A nanobody against a PqqD family protein from Aromatoleum

The starting design is a 123-residue nanobody that lies across the beta strands of its target, a PqqD family protein of the HPr-rel-A system from Aromatoleum. The structures and outcomes here are all computed, with no measured affinities behind them.

Target: MTLSVLHGRAFVFSPQWRDEGVSVLFDSNSGDYWLLSPLAREIVRHATEAGPADASAMIRHVGTQAVVLDGVDSGEATIRRVIDELVQLSILAHT

Starting nanobody: QVQLVESGGGLVQAGGSLRLSCAASGRTSSIGMMGWFRQAPGKERESVAAIFFIGDWTHYADSVKGRFTISRDNSKNTVYLQMNSLKPEDTAVYYCAARGPPDRGGRPPPRYWGQGTQVTVSS

Computed backbone of the complex, before any changes:
């Protein structure tokens, strides 16, 4: 199963400047925006930079990075749940 | 229900300045960001600048960074776009836009648009 950024998105990330590392994800094409947790931010950042990618490879990469995200539960099940939420929000898509 | 009323467009010579205003009325407590988009003839609409009420974050398109400034007046629910050093390629219809706060698991919040104001920059 391949994951990618939803077609037509032009994402821009705010700095992480809220207490819990929350940031804004802004789509400059639609004007939509979302608030992202540190884990969600890393997932979207990787998908944006790497392009379409196998979901298992994404989970492994983010799992390695999420250990560095301090205090975040980064188990595979948690990452998979966040990916599903990002797909439901029309940020990511299965391709 | 939010209404957006734009003003300040017009004709200006290259190198000149204009200030656009957008006043929001209605259920303005449901607005989480306001911004400006523009559409030139034959081109797709593009984001110009956005100001996010959550935090002190603004975003500018690369093509306008350093020349345009977005600001807000919270007491009037008004945002401004100060446009300096205008170029002919800035010629477009400029639209004010507003969005509600994001919805965690549901539909996107309603999107509000103004009717647009023409900006024409002559060489």
């Amino acid at each position: 199963m391949t994951l990618s950024v939803l077609h037509g998105r032009a994402f821009v990330f705010s700095p992480q400047w809220r207490d819990e590392g929350v940031s804004v994800l802004f789509d400059s094409n639609s004007g939509d925006y979302w608030l992202l947790s540190p884990l969600a931010r890393e997932i979207v950042r990787h998908a944006t930079e790497a392009g379409p990618a196998d979901a298992s490879a994404m989970i492994r990469h983010v799992g390695t990075q999420a250990v560095v995200l301090d205090g975040v539960d980064s188990g595979e099940a948690t990452i998979r749940r966040v990916i599903d939420e990002l797909v439901q929000l029309s940020i990511l898509a299965h391709t | 229900q939010v209404q957006l009323v734009e003003s300040g467009g017009g004709l200006v010579q290259a190198g000149g300045s204009l200030r656009l205003s957008c006043a929001a009325s209605g259920r303005t407590s449901s607005i989480g960001m306001m911004g400006w988009f523009r559409q030139a003839p034959g081109k797709e609409r593009e984001s110009v600048a956005a100001i996010f009420f959550i935090g002190d974050w603004t975003h500018y398109a690369d093509s306008v960074k350093g020349r345009f400034t977005i600001s807000r007046d919270n007491s009037k629910n008004t945002v401004y776009l100060q446009m300096n050093s205008l170029k002919p390629e800035d010629t477009a219809v400029y639209y004010c836009a507003a969005r509600g706060p994001p919805d965690r698991g549901g539909r996107p919040p309603p999107r509000y648009w103004g009717q647009g104001t023409q900006v024409t920059v002559s060489s």

Numbering runs sequentially along each chain, without an antibody scheme. In CDR2, Phe52, Trp57 and His59 cover a mostly hydrophobic patch around target Val12, Val24 and Phe26. In CDR3, Arg99 and Arg111 form salt bridges with target Asp32, while Pro102 rests on target Tyr33 and Trp34. Each round mutates the baseline, the best nanobody so far, and is compared with it.

Round 1 combines I54T, W57G and G100K. Ile54 touches target Leu35, Trp57 covers target Val12 to Pro15, Val24 and Phe26, and the Gly100 backbone hydrogen-bonds to target Tyr33. The variant ranks far lower, with no reliable pose. Stripping away the broad indole ring is a plausible cause, though the mutations cannot be separated.

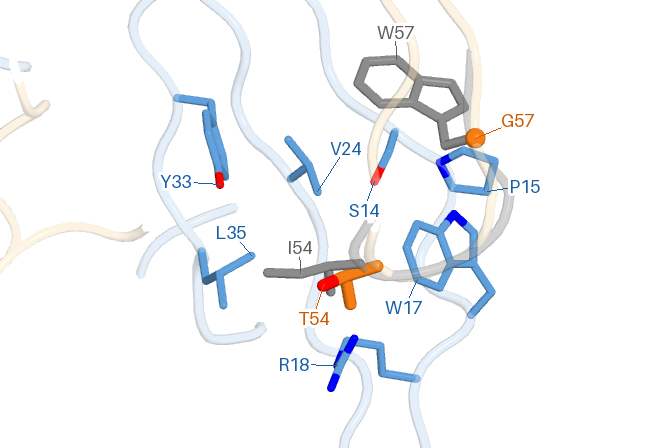
W57G and I54T near target Pro15, Trp17, Val24 and Leu35, with old side chains gray, new ones orange and target residues blue. The close-ups each come from a single predicted structure, whose polar contacts are dashed; only those that persist from model to model count as bonds in the text.

Round 2 tries A50Y and P102D. Ala50 grazes target Phe26, and Pro102 lies against target Tyr33 and Trp34. The pair is expected to hurt badly, and no placement can be trusted. Tyrosine may crowd a small space, or aspartate may be a poor partner for aromatic rings.

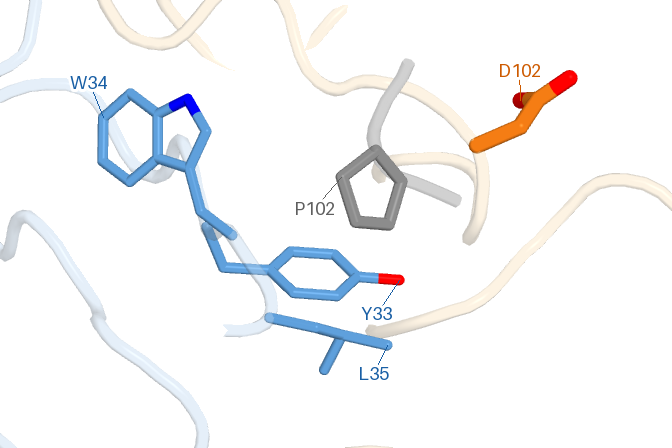
P102D beside target Tyr33, Trp34 and Leu35.

In round 3, G32T and G105S replace glycines that brush target Tyr33 and Leu89, respectively. The prediction is about level, so the baseline stays. Thr32 hydrogen-bonds to target Tyr33 and Ser105 remains marginal. Nanobody Pro108 also meets target Asp32 and Trp34, but the added contacts bring no evident gain.

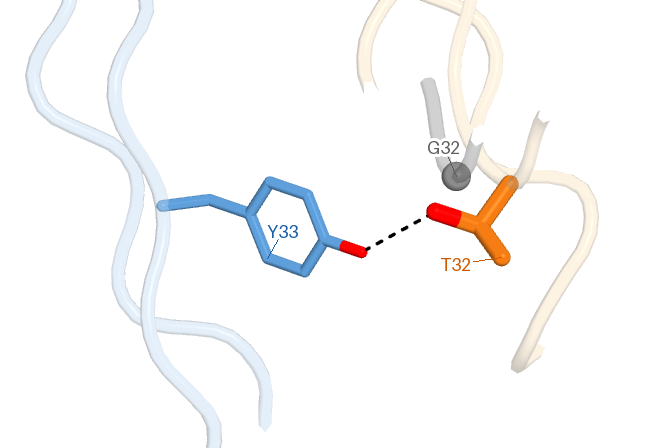
G32T beside target Tyr33.

Round 4 makes D56G, at a residue without a steady contact, and G100E, where the backbone bonds to target Tyr33. The ranking hardly moves, and neither is kept. Gly56 stays clear of the target and Glu100 retains the bond, probably because a backbone contact need not depend on the side chain.

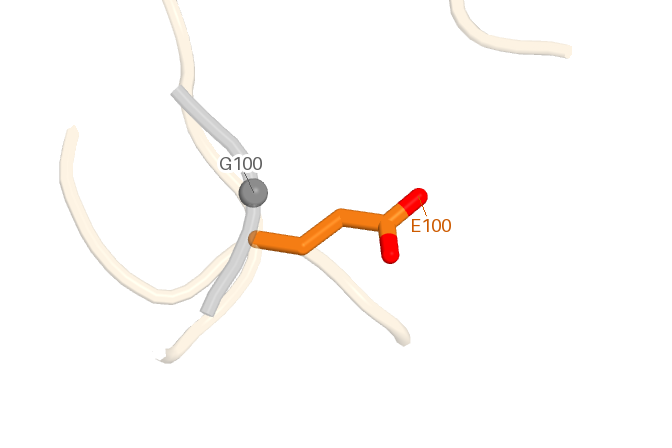
G100E, with no target residue close enough to draw.

Round 5 brings W57F, P101L and P102I. Trp57 spans the patch around target Pro15 and Val24, Pro101 skims target Tyr33, and Pro102 meets target Tyr33 and Trp34. This design falls far behind in the prediction and has no dependable pose. All the replacements are hydrophobic, so ring size or the stiffness that proline gives CDR3 may matter beyond greasiness.

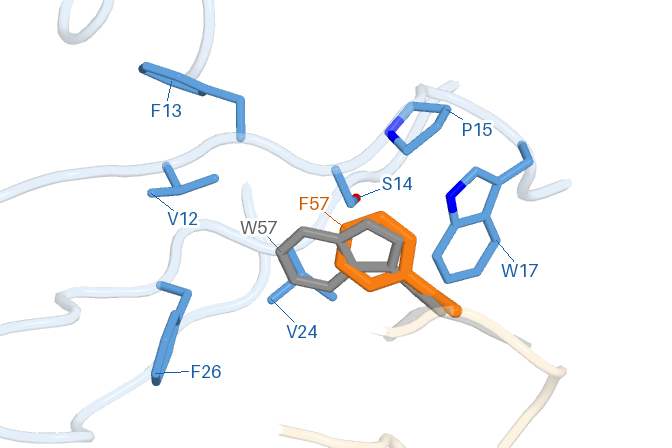
W57F among target Val12 to Pro15, Trp17, Val24 and Phe26.

Round 6 introduces I54D, R99W and P102L. Ile54 contacts target Leu35, Arg99 pairs with target Asp32 between Gly31 and Tyr33, and Pro102 sits on target Tyr33 and Trp34. The set underperforms heavily in silico, leaving the binding mode unresolved. Tryptophan cannot make the salt bridge, although the lost proline or the new charge could also be responsible.

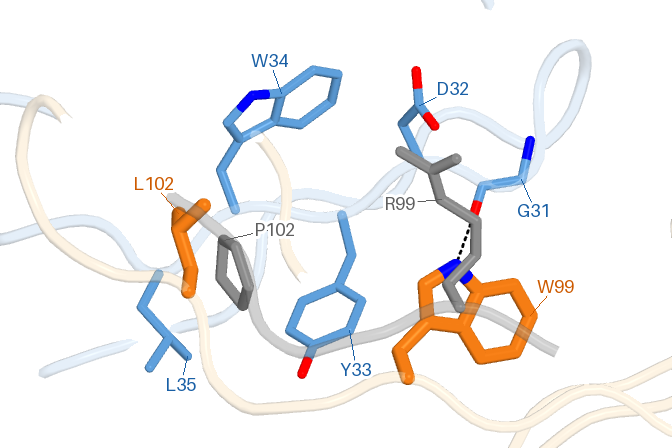
R99W and P102L along target Gly31 to Leu35.

Round 7 pairs G32N with G100P. Gly32 lightly touches target Tyr33, to which the Gly100 backbone is bonded. Predicted binding is essentially unchanged, and the baseline stands. Asn32 and the Pro100 backbone both hydrogen-bond to that tyrosine. CDR3 gains contacts while nanobody Met33, Ser47 and Ile54 lose some, which may even out.

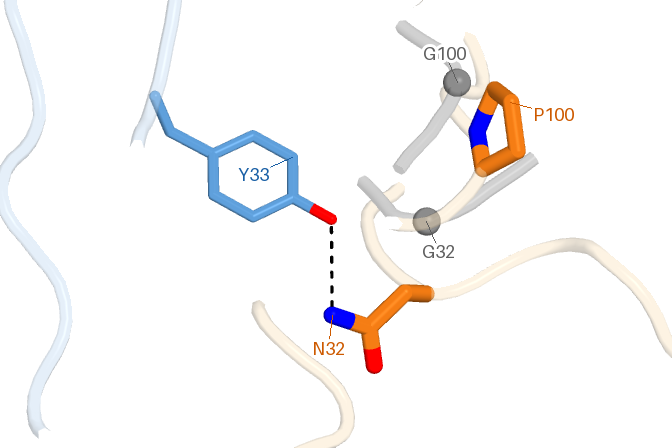
G100P and G32N around target Tyr33.

Round 8 applies F53W and R104I to residues with no steady hold on the target. The variant ranks higher and becomes the baseline. Trp53 still makes no lasting contact, but Ile104 nestles against target Val22 and Leu35. Nanobody Gly105 now forms a backbone-to-backbone hydrogen bond with target Leu35, and Arg107 bonds to the backbone of target Gln88, while Arg111 loses its salt bridge. A branched hydrophobic side chain plausibly anchors CDR3 here, though a contribution from Trp53 cannot be excluded.

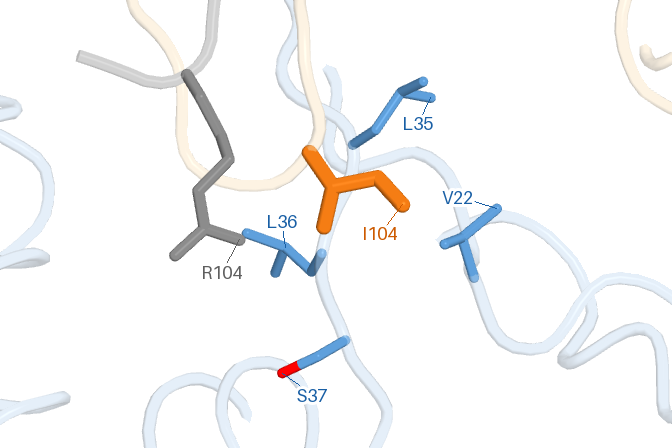
R104I near target Val22, Leu35, Leu36 and Ser37.

Round 9 tests W57T and R111T. Trp57 now reaches target Trp17 as well as its earlier patch, and Arg111 bonds to the backbone of target Ser30. The mutations are expected to reduce affinity sharply, and no credible pose emerges. Like glycine and phenylalanine, threonine probably covers too little of the surface that tryptophan fills.

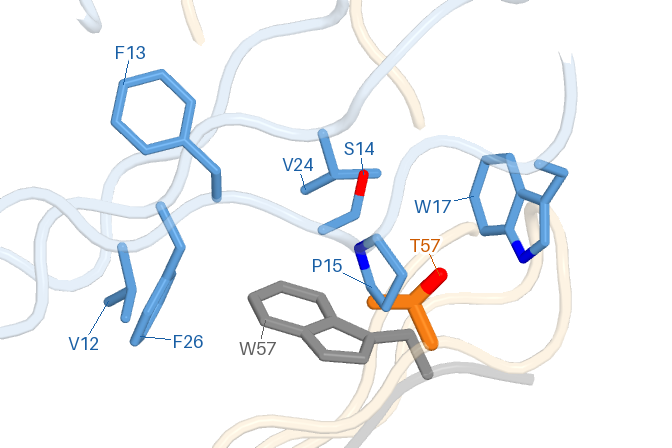
W57T facing target Val12 to Pro15, Trp17, Val24 and Phe26.

Round 10 makes R99Y and G106S. Arg99 holds target Asp32 and the Gly31 backbone, while Gly106 grazes target Trp34 and Leu89. The design ranks much lower, its position on the target uncertain. An uncharged ring likely cannot replace arginine's polar grip, and serine may also restrict the loop.

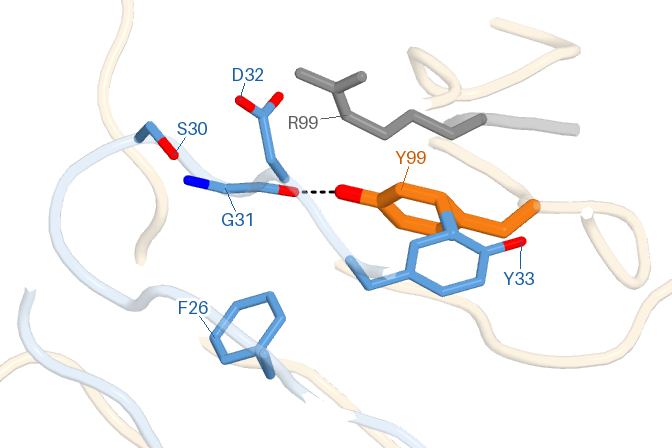
R99Y near target Phe26 and Ser30 to Tyr33.

Round 11 combines G105D and R111M, at residues bonded to the backbones of target Leu35 and Ser30, respectively. The result is a near tie in silico, and neither is adopted. Asp105 keeps the backbone bond and adds hydrogen bonds to target Ser37, but approaches target Glu85, a like charge. Met111 trades its hydrogen bond for contact with target Gly31. Gains and costs may cancel.

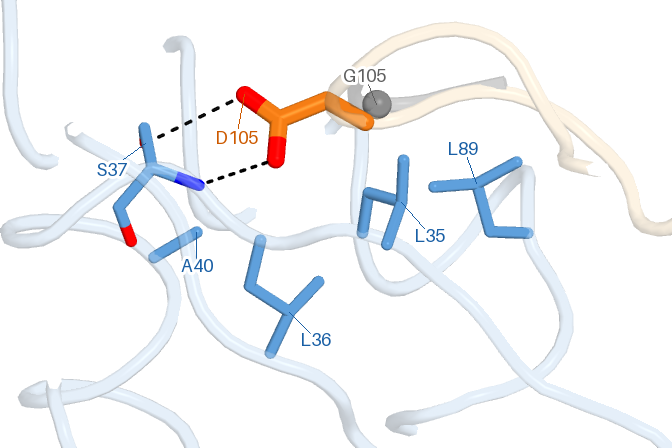
G105D near target Leu35, Ser37, Ala40 and Leu89.

In round 12, P101E and P109G replace a proline that skims target Tyr33 and another with no steady contact. The pair comes out ahead in the prediction and is carried forward. Glu101 leans on target Leu35, while Gly109 makes no lasting contact. The backbone bond to target Tyr33 passes from nanobody Gly100 to Gly32, and Ile54 shifts from target Leu35 to Glu20. A more flexible CDR3 may settle better, but neither mutation is tested alone.

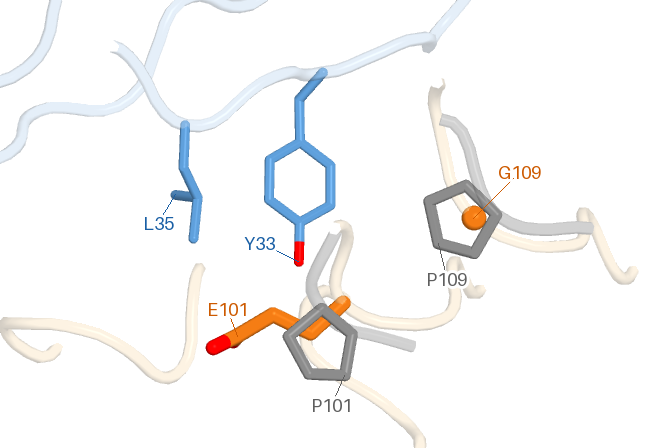
P101E and P109G, with target Tyr33 and Leu35.

Round 13 tries R99T, I104L and P108W. Arg99 pairs with target Asp32, Ile104 touches target Val22 and Leu35, and Pro108 rests on target Asp32 and Trp34. Together they are expected to hurt substantially. Thr99 and Trp108 both engage target Tyr33, and Leu104 extends to target Leu36. These additions apparently fail to make up for the missing salt bridge and the lost bond from nanobody Gly32.

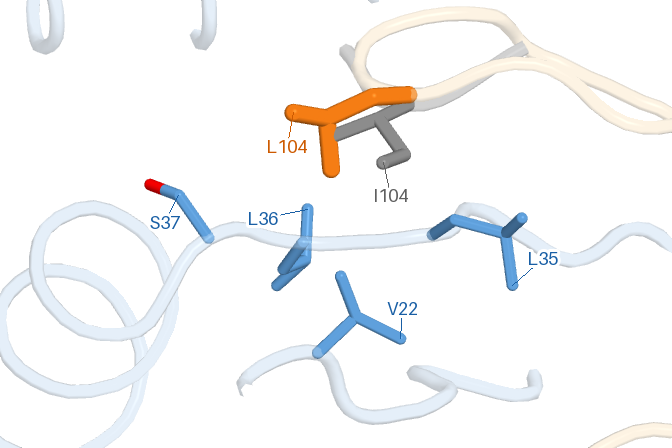
I104L beside target Val22, Leu35, Leu36 and Ser37.

Round 14 introduces F52Y and G106A. Phe52 sits among target Val24, Phe26 and Tyr33, and Gly106 brushes target Trp34 and Leu89. The variant underperforms by a wide margin in silico. Both new residues keep the same partners, so their contacts do not explain the drop. Nanobody Arg99 does lose its bond to target Gly31, perhaps because the added hydroxyl or methyl disturbs a close fit.

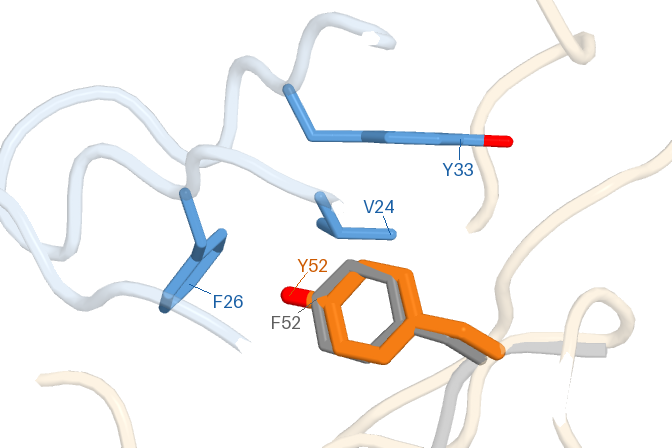
F52Y among target Val24, Phe26 and Tyr33.

Round 15 pairs I54V with R99W. Ile54 contacts target Trp17 and Glu20, and Arg99 grips target Gly31 to Tyr33. The design ranks far lower and cannot be placed reliably. Since valine is a modest trim, suspicion falls mainly on the loss of arginine.

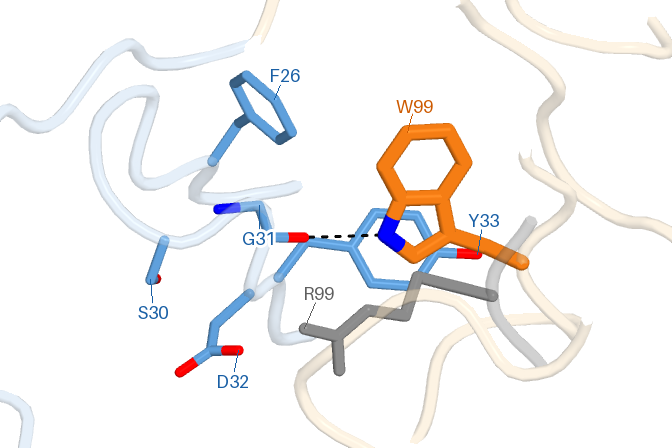
R99W beside target Phe26 and Ser30 to Tyr33.

Round 16 makes F52L, D103A and P108N. Phe52 meets target Val24, Phe26 and Tyr33, Asp103 grazes target Leu35, and Pro108 lies on target Asp32 and Trp34. The set comes out well behind in the prediction. Ala103 stays peripheral and Asn108 adds a bond to the backbone of target Tyr33, but Leu52 retains only target Val24. Losing the aromatic contacts is a likely cost.

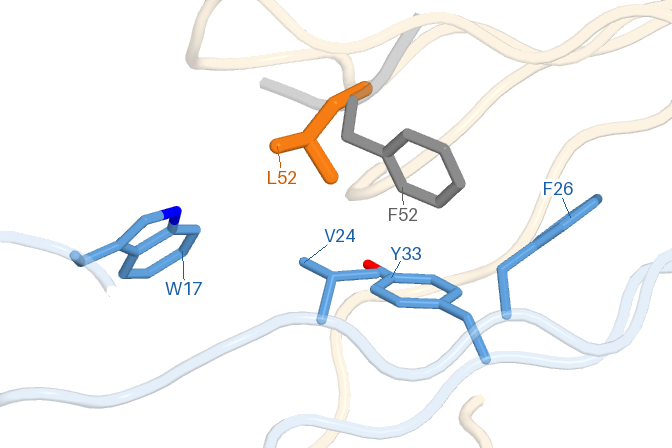
F52L near target Trp17, Val24, Phe26 and Tyr33.

Round 17 combines G100P, D103T and G106R. The old residues make only glancing contact, with target Tyr33, with Leu35, and with Trp34 and Leu89, respectively. A large loss of affinity is expected, and no convincing pose appears. An earlier baseline tolerates Pro100, so bulky arginine in place of Gly106 is a reasonable suspect, as is the loss of Asp103.

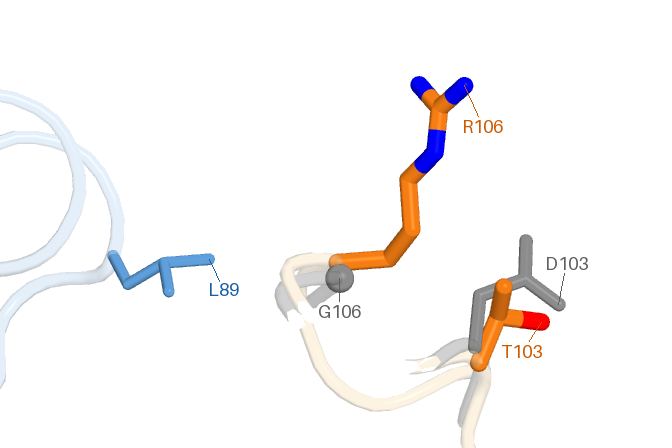
G106R and D103T, with target Leu89.

Round 18 brings G55K, G100D and G105D. Gly55 and Gly100 skim target Trp17 and Tyr33, respectively, and Gly105 bonds to the backbone of target Leu35. This variant outperforms the baseline in silico and replaces it. Lys55 lies along target Trp17 and Glu20 and forms a salt bridge with target Asp19. Asp105 keeps its backbone bond and hydrogen-bonds to target Ser37, while Asp100 stays marginal. Lysine suits this acidic stretch and may supply much of the gain, since G105D is part of a tie in round 11, but no variant isolates it.

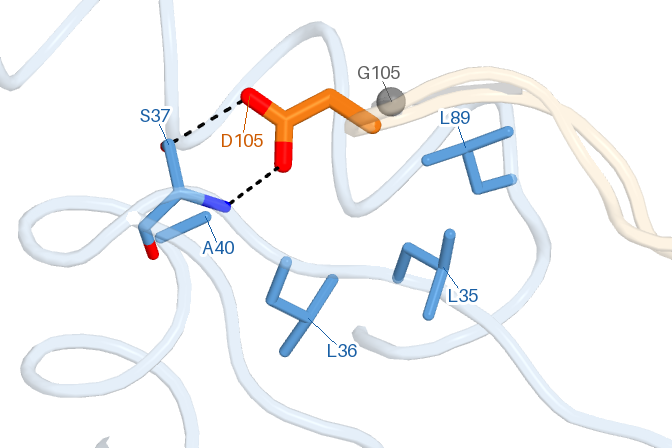
G105D beside target Leu35, Leu36, Ser37, Ala40 and Leu89.

The round 18 design is the best overall, carrying F53W, G55K, G100D, P101E, R104I, G105D and P109G. It ranks far above the start, with a confidently predicted interface.

Final nanobody: QVQLVESGGGLVQAGGSLRLSCAASGRTSSIGMMGWFRQAPGKERESVAAIFWIKDWTHYADSVKGRFTISRDNSKNTVYLQMNSLKPEDTAVYYCAARDEPDIDGRPGPRYWGQGTQVTVSS

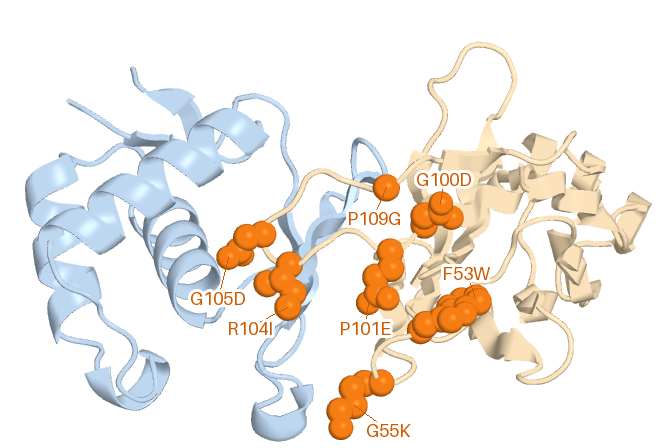
The final complex, with the target pale blue, the nanobody pale orange and side chains that differ from the start as orange spheres.

The predictions favor a binder with an aromatic core: Trp57 over target Val12 to Pro15, and Phe52 among target Val24, Phe26 and Tyr33. They also favor Arg99 against target Asp32 and Pro102 on target Tyr33 and Trp34. Every variant that replaces one of these ranks far lower, even with a similar residue, although always alongside other mutations.

Around that core, the favored design has a branched hydrophobe at nanobody position 104 near target Val22, a positive charge at 55 facing target Asp19, and hydrogen bonds from 105 to target Leu35 and Ser37. Nanobody positions 32, 100 and 111 appear more tolerant. The predictions argue against shrinking the aromatic side chains, removing the charge at 99 or, more tentatively, adding a side chain at Gly106.